How does a protein get a grip on a surface where grease and charge sit side by side? The site here, on the putative mRNA interferase YoeB from the Bacteroidota/Chlorobiota group, mixed valines, leucines and an isoleucine with a lysine, a histidine and an aspartate. Most lay on helices, next to a strand with backbone groups available for hydrogen bonding. A binder had to cover the nonpolar patches without stranding their polar neighbors.

The target sequence: MRLVRLDPDAVRDLAWWKGRHPQSVHKVVDLIDSIQHRPFDGPGNPEPLIGQLKGLWSRRIDDTHWLVYDVTADGIRVLACRYKLDEG

The starting binder, a 121-residue nanobody: DVQLQESGGGSVQAGGSLTLSCTASGLIFYDYVMGWYRQAPGKERELIATILFGVTIEYKDSVQGRFIITRDNTGDNTKSTVTLQMNRLKPEDTAVYYCNTRNLFTGEETWGQGTRVTVSS

In silico complex, binder last:
């Protein structure tokens, strides 16, 4: 089982979700659970990121927010779960 | 209020296995990190394993690969049971094991009463 670590920014993002859209917390949690089991496949349209985020992956939370994570030999690092990727 | 109920401790010979269980009630599942800590005689309490939601977030290095933490939720996310499967136990694992909950956002903690694990050589 891959260990999952949430960066401080990701915890802050979860607090924002809980305060604004508590049902979206379920979506974020389901994505994290999916990543732990299948880091490159599953819900949220997993995609490798490019540019300055090269080496990281994303999962879509909603129309304007993404979960950003890193897959390493030691586990999964969740960097953000309120990230915006829509400005190319 | 969060209420904790622990079980599963006892005595075992080195190389054996034990399973600890902790049921937390009165919590909102998504808000709380749950885990196990231990305190051996003459030592400070130390983290063993923590889990958030159903995903494991931390193990003490010396137990990784031997101990497995899992979490299962019932009661519409107001109840959670955390299990620590302890395998290949060593005399150094002898301690009182405590269940803990910590609110992810506020840091508020609740501790169990502790369950004793004794590993004899």
């Amino acid at each position: 089982m891959r260990l999952v670590r949430l960066d401080p920014d990701a915890v802050r993002d979860l607090a924002w979700w809980k305060g604004r859209h508590p049902q979206s917390v379920h979506k974020v949690v389901d994505l994290i659970d999916s990543i732990q089991h299948r880091p490159f496949d599953g819900p949220g349209n997993p995609e490798p990121l490019i540019g300055q985020l090269k080496g990281l992956w994303s999962r879509r939370i909603d129309d304007t927010h993404w979960l950003v994570y890193d897959v390493t030999a030691d586990g999964i690092r969740v960097l953000a779960c309120r990230y915006k990727l829509d400005e190319g | 209020d969060v209420q904790l109920q622990e079980s599963g401790g006892g005595s075992v010979q080195a190389g054996g296995s034990l399973t600890l269980s902790c049921t937390a009630s009165g919590l909102i599942f998504y808000d709380y990190v749950m885990g196990w800590y231990r305190q051996a005689p003459g030592k400070e309490r130390e983290l063993i394993a923590t889990i958030l939601f159903g995903v494991t977030i931390e193990y003490k290095d010396s137990v990784q690969g031997r101990f497995i933490i899992t979490r299962d939720n019932t009661g519409d996310n107001t109840k959670s049971t955390v299990t620590l499967q302890m395998n290949r136990l060593k005399p150094e694992d002898t301690a009182v094991y405590y269940c803990n909950t910590r609110n992810l956002f506020t840091g508020e903690e609740t501790w169990g009463q502790g369950t004793r694990v004794t590993v004899s050589s």

Every structure and binding change below came from computational prediction, with nothing measured in the lab. Residues are numbered sequentially along each chain, without an antibody numbering scheme.

In the starting model, the nanobody used all three of its binding loops. CDR1 placed Y30 and D31 against the target's helical surface. CDR2, with F53, V55, T56, I57 and Y59, stretched from that surface to the target's N-terminal strand, and CDR3 supplied L104 and F105. Each mutant was made from the working design, the best one so far, and compared with it. At first that was the starting sequence.

D31W was a predicted loss for binding. The binder's D31 had rested against the target's K18 and formed a salt bridge with it. Tryptophan offered a large ring but no negative charge, and the mutant could not be placed on the target with confidence. Losing the lysine's charge partner was a likely cause, though the extra bulk may also have mattered.

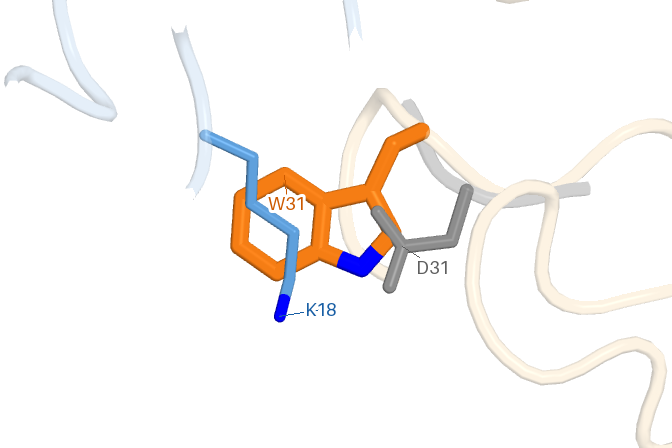
D31W beside the target's K18, with the old side chain in gray, the new one in orange and target residues in blue. Throughout, dashed lines are the polar contacts of just the one model drawn; only those that persist from model to model count as bonds in the text.

The L104A mutant's predicted affinity was lower than the working design's. In CDR3, L104 had leaned on the target's V11, a simple contact between two nonpolar side chains. Alanine is nonpolar too, but it probably could not reach across the gap, and no reliable binding pose emerged.

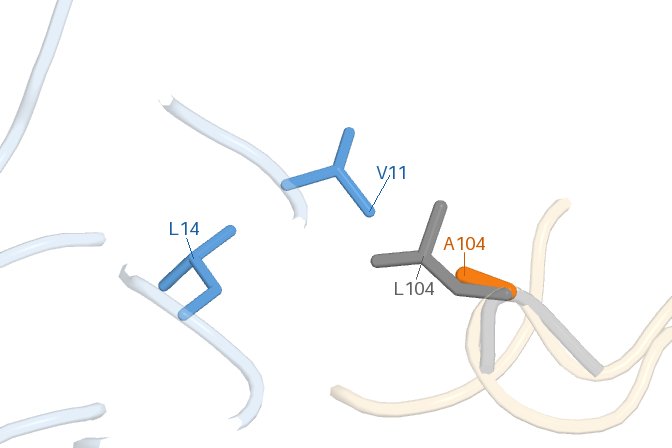
L104A laid onto the earlier design's pose, with the target's V11 and L14.

Modelled binding after F105D was worse than before. The binder's F105 had covered the target's L14, A15 and K18. An aspartate near a lysine might sound attractive, but much of this patch is hydrocarbon, including the stem of the lysine itself. The pose became uncertain, plausibly because a small, water-loving carboxylate made a poor cover for it.

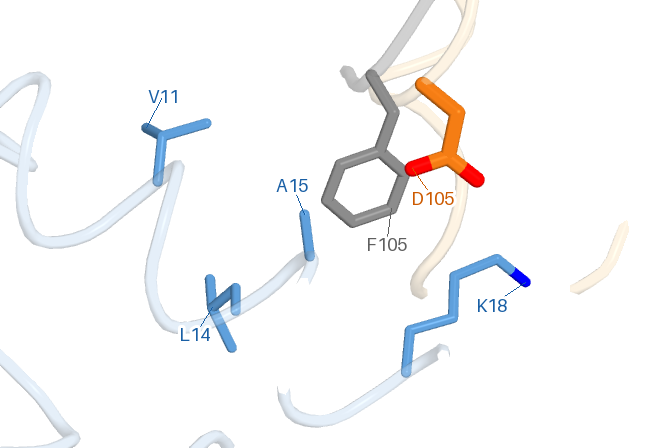
F105D laid onto the earlier design's pose, with the target's V11, L14, A15 and K18.

Between Y30L and the working design, the predicted advantage went to the working design. The binder's Y30 had done two jobs, lying against the target's V25, H26 and V29 and hydrogen bonding to H26. Leucine kept some greasiness but had neither the flat ring nor the hydroxyl. With no dependable pose for the mutant, it was unclear which was missed more.

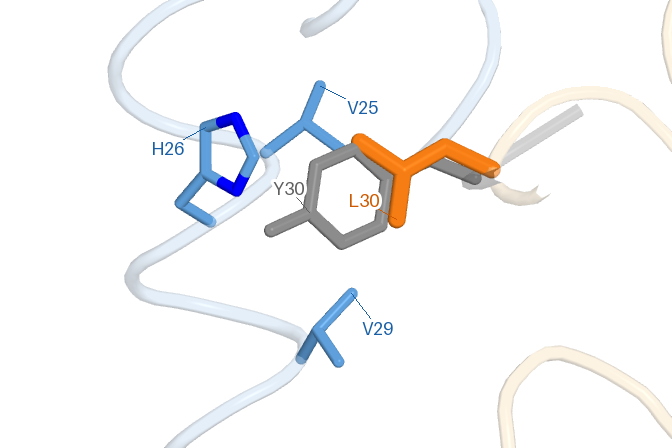
Y30L with the target's V25, H26 and V29.

L104G made for a worse binder in the prediction. Glycine removed the side chain that had touched the target's V11, and the model could not settle on a complex. Glycine may also have loosened the loop, but since alanine had lost ground too, the missing leucine bulk was the simpler explanation.

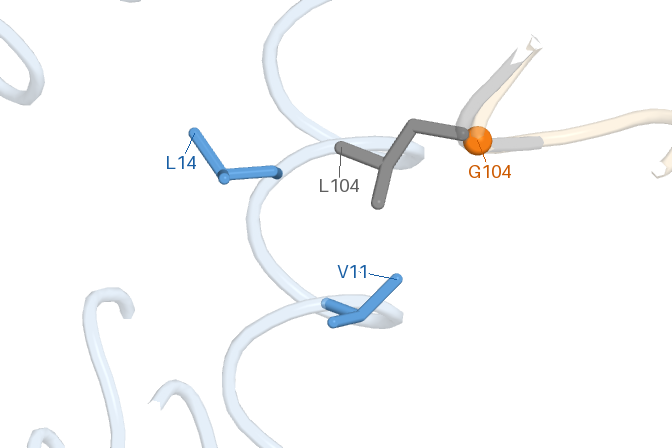
L104G laid onto the earlier design's pose, with the target's V11 and L14.

With V55N, the nanobody was expected to bind less strongly. V55 in CDR2 had nestled where the target's strand met a helix, touching V4, I32, D33 and Q36. Asparagine could in principle hydrogen bond with the last two, but it would also bring a polar amide up against V4 and I32. Its placement was too uncertain to show any such trade.

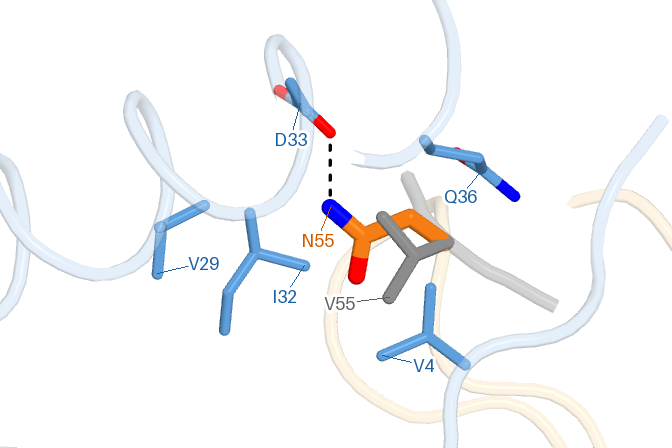
V55N among the target's V4, V29, I32, D33 and Q36.

F105M came out as a loss for predicted binding. Methionine preserved the nonpolar character of the ring that had spanned the target's L14, A15 and K18, yet it gave no convincing pose. Taken with the aspartate result, this suggested that hydrophobicity alone was not enough, and that the broad, rigid face of phenylalanine mattered.

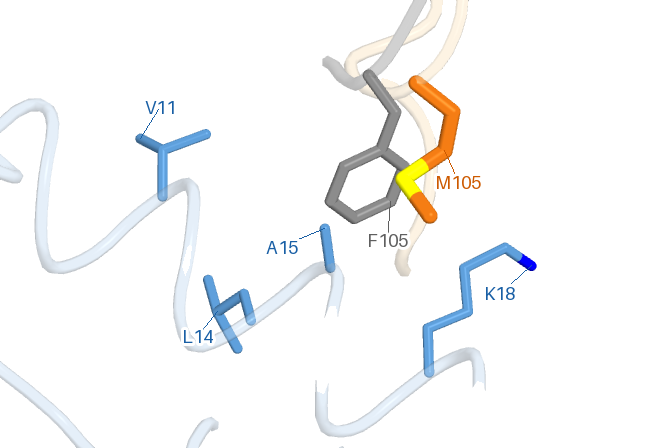
F105M laid onto the earlier design's pose, with the target's V11, L14, A15 and K18.

Affinity appeared lower for the modelled Y30S mutant. Serine retained a hydroxyl, but held it much closer to the backbone than tyrosine did. It probably could neither reach the target's H26 in the same way nor cover V25 and V29, and the binding geometry was left unresolved.

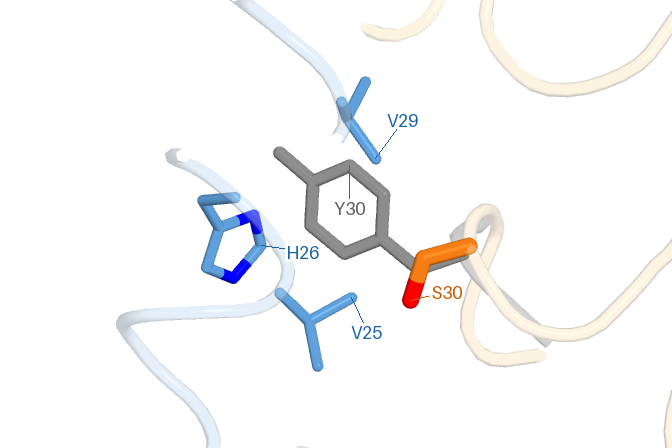
Y30S with the target's V25, H26 and V29.

After Y30N, computed binding fell below that of the working design. Asparagine can donate and accept hydrogen bonds, which might suit the target's H26, but it has little to offer the neighboring valines. Again there was no trustworthy pose. Neither a nonpolar substitute nor a small polar one had stood in for tyrosine, hinting that its size and mixed chemistry were useful together.

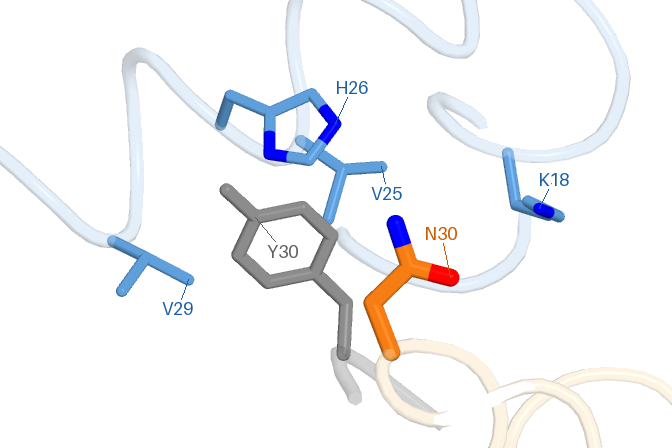
Y30N with the target's K18, V25, H26 and V29.

V55I against the working design was a predicted win for the working design. The mutation added just one methylene to a side chain already surrounded by the target's V4, I32, D33 and Q36, yet confidence in the pose was lost. With asparagine also disfavored, the position seemed to need valine's compact shape as well as its nonpolar surface.

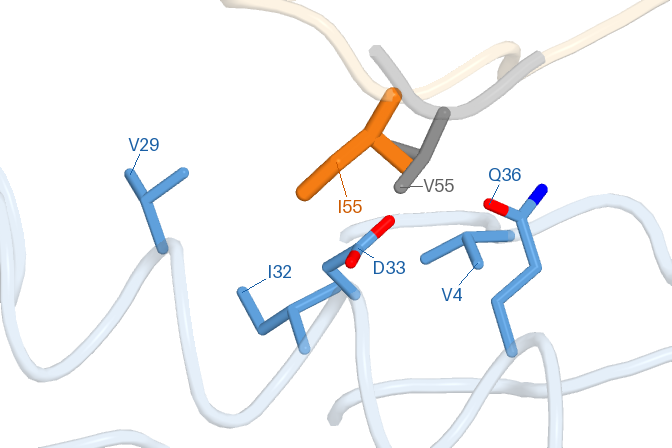
V55I among the target's V4, V29, I32, D33 and Q36.

F53W made for a better binder, as modelled. In CDR2, F53 had touched only the target's V29. The larger tryptophan kept that contact and also reached L14 and I32, probably filling nonpolar space that the smaller ring had left open. Elsewhere, the binder's F105 slipped off the target's K18, a change the design evidently could afford. F53W joined the working design.

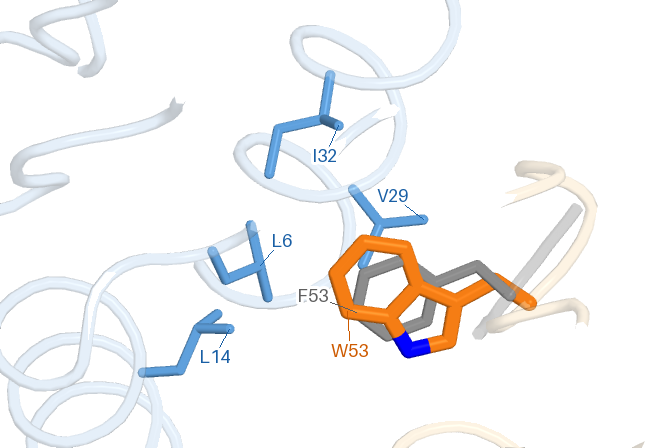
F53W with the target's L6, L14, V29 and I32.

Adding Y30K was predicted to make this new design bind far less strongly. Lysine is long enough to rival tyrosine's reach, but it replaced the ring that had lain on the target's V25, H26 and V29 with a flexible, positively charged chain. No credible pose remained. As with the other replacements here, the loss of a broad ring bearing a hydrogen-bonding group was a reasonable explanation.

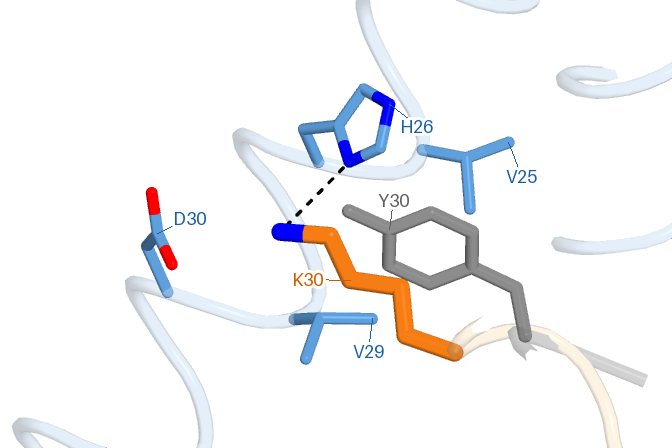
Y30K with the target's V25, H26, V29 and D30.

D31E was roughly binding-neutral in the prediction. Glutamate kept both the contact and the salt bridge with the target's K18, while the interface shifted around it. The binder's Y30 lost its hold on the target's H26 and V29, hydrogen bond included. Meanwhile the binder's F29 met H26, its L52 settled against the target's L6, and its W53 hydrogen bonded to the target's D33. These changes may have offset one another. Set beside D31W, the tie suggested that negative charge mattered more than exact length. The working design kept D31.

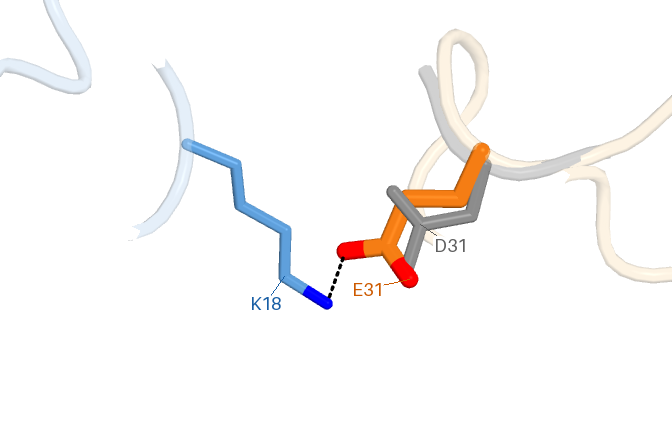
D31E beside the target's K18.

The T56L mutant's computed affinity was far higher than the working design's. In CDR2, T56 had touched the target's L3, while its backbone hydrogen bonded to the backbone of V4 and to Q36. Leucine preserved those bonds and traded the L3 contact for contacts with the target's M1 and Q36. Because the bonds came from the main chain, threonine's hydroxyl was apparently dispensable, and a longer nonpolar side chain could cover more of the neighboring surface. That modest rearrangement did not fully explain the size of the gain. T56L was carried forward alongside F53W.

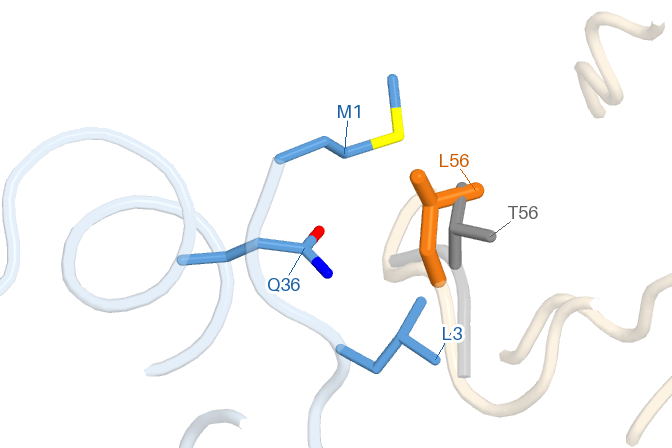
T56L with the target's M1, L3 and Q36.

Predicted binding after L52F was far worse than the working design's. The binder's L52 had only grazed the target's L6, and phenylalanine merely brushed V29 instead. The larger changes were nearby. The binder's W53 left the target's L14 and picked up H26, while its Y30 lost the hydrogen bond to H26 and the contact with V29. The new ring seemed to have pushed its neighbors out of place while adding little of its own.

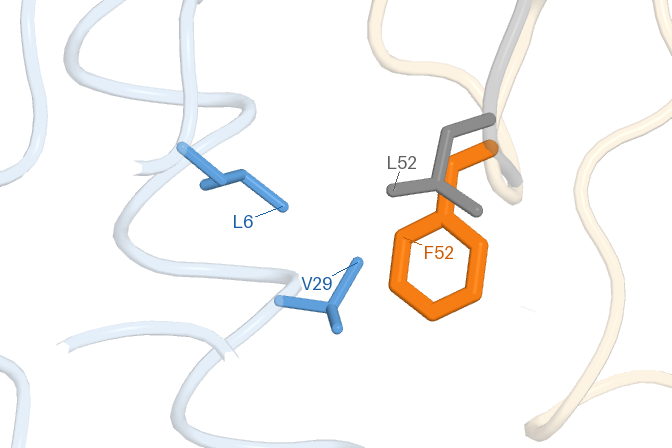
L52F with the target's L6 and V29.

Comparing Y59P with the working design gave the latter a large predicted advantage. The binder's Y59 had rested on the target's L3, which proline scarcely reached. The binder's L56 moved from the target's M1 to L3, and its F105 regained K18, but these shifts did not make up the difference. Besides removing the ring, proline restricts the backbone and lacks an amide hydrogen, so it may have strained the strand leading out of CDR2.

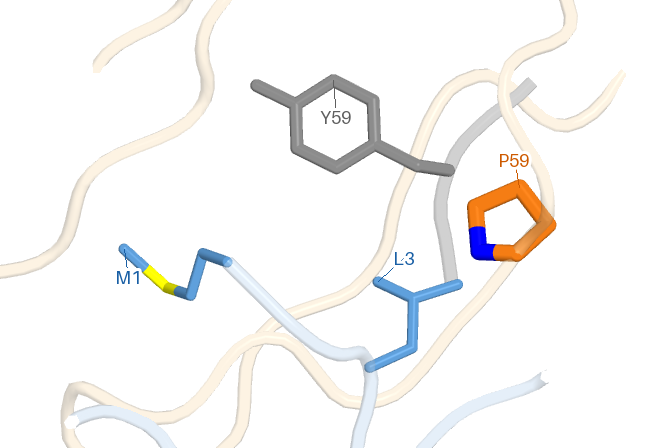
Y59P with the target's M1 and L3.

I57L made for a better predicted binder. Both the old and new CDR2 side chains lay against the target's V4, and the only change in contacts was that the binder's L56 let go of the target's M1. The contacts therefore did not explain the gain, although moving the side chain's branch point outward may have eased the fit. The result also suggested that touching M1 was not essential to the benefit of T56L. I57L was kept.

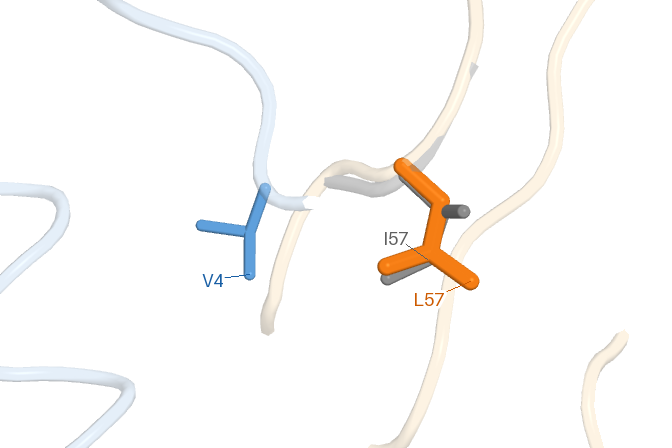
I57L beside the target's V4.

The best design overall carried F53W, T56L and I57L, all in CDR2. Its modelled interface was confident, and its predicted binding was far better than that of the starting nanobody.

The final sequence: DVQLQESGGGSVQAGGSLTLSCTASGLIFYDYVMGWYRQAPGKERELIATILWGVLLEYKDSVQGRFIITRDNTGDNTKSTVTLQMNRLKPEDTAVYYCNTRNLFTGEETWGQGTRVTVSS

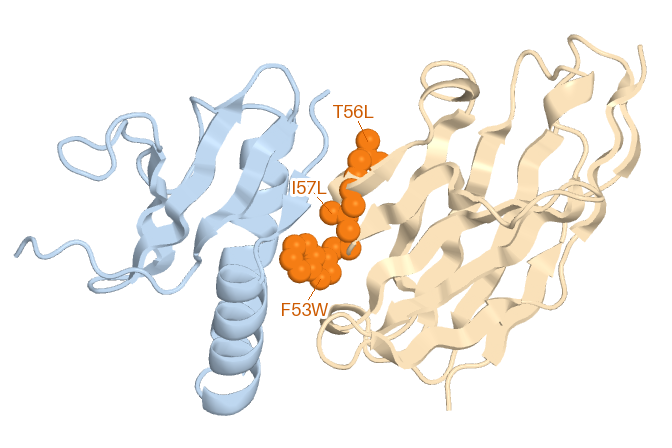
The whole final complex, with the target in pale blue, the binder in pale orange and the side chains that differ from the start as orange spheres.

For this target, the predictions favored a closely fitted nonpolar surface with a few well-placed polar links. On the helical side, that meant tyrosine at binder position 30 against the target's V25, H26 and V29, an acidic residue at 31 for K18, and tryptophan at 53 spanning L14, V29 and I32. In CDR3, they favored leucine at 104 on the target's V11 and phenylalanine at 105, which ended up over V11, L14 and A15. Toward the strand, they favored a compact valine at 55, leucine at 56 with its backbone bonded to the target's V4 and Q36, leucine at 57 on V4, and tyrosine at 59 on L3.

The predictions argued against removing the rings at binder positions 30 and 105, shortening 104, swapping the acid at 31 for a bulky neutral residue, making 55 polar, or putting proline at 59. Extra bulk was favored at 53 and 56, where it found more target surface to cover, and disfavored at 52 and 55, where there seemed to be no room for it.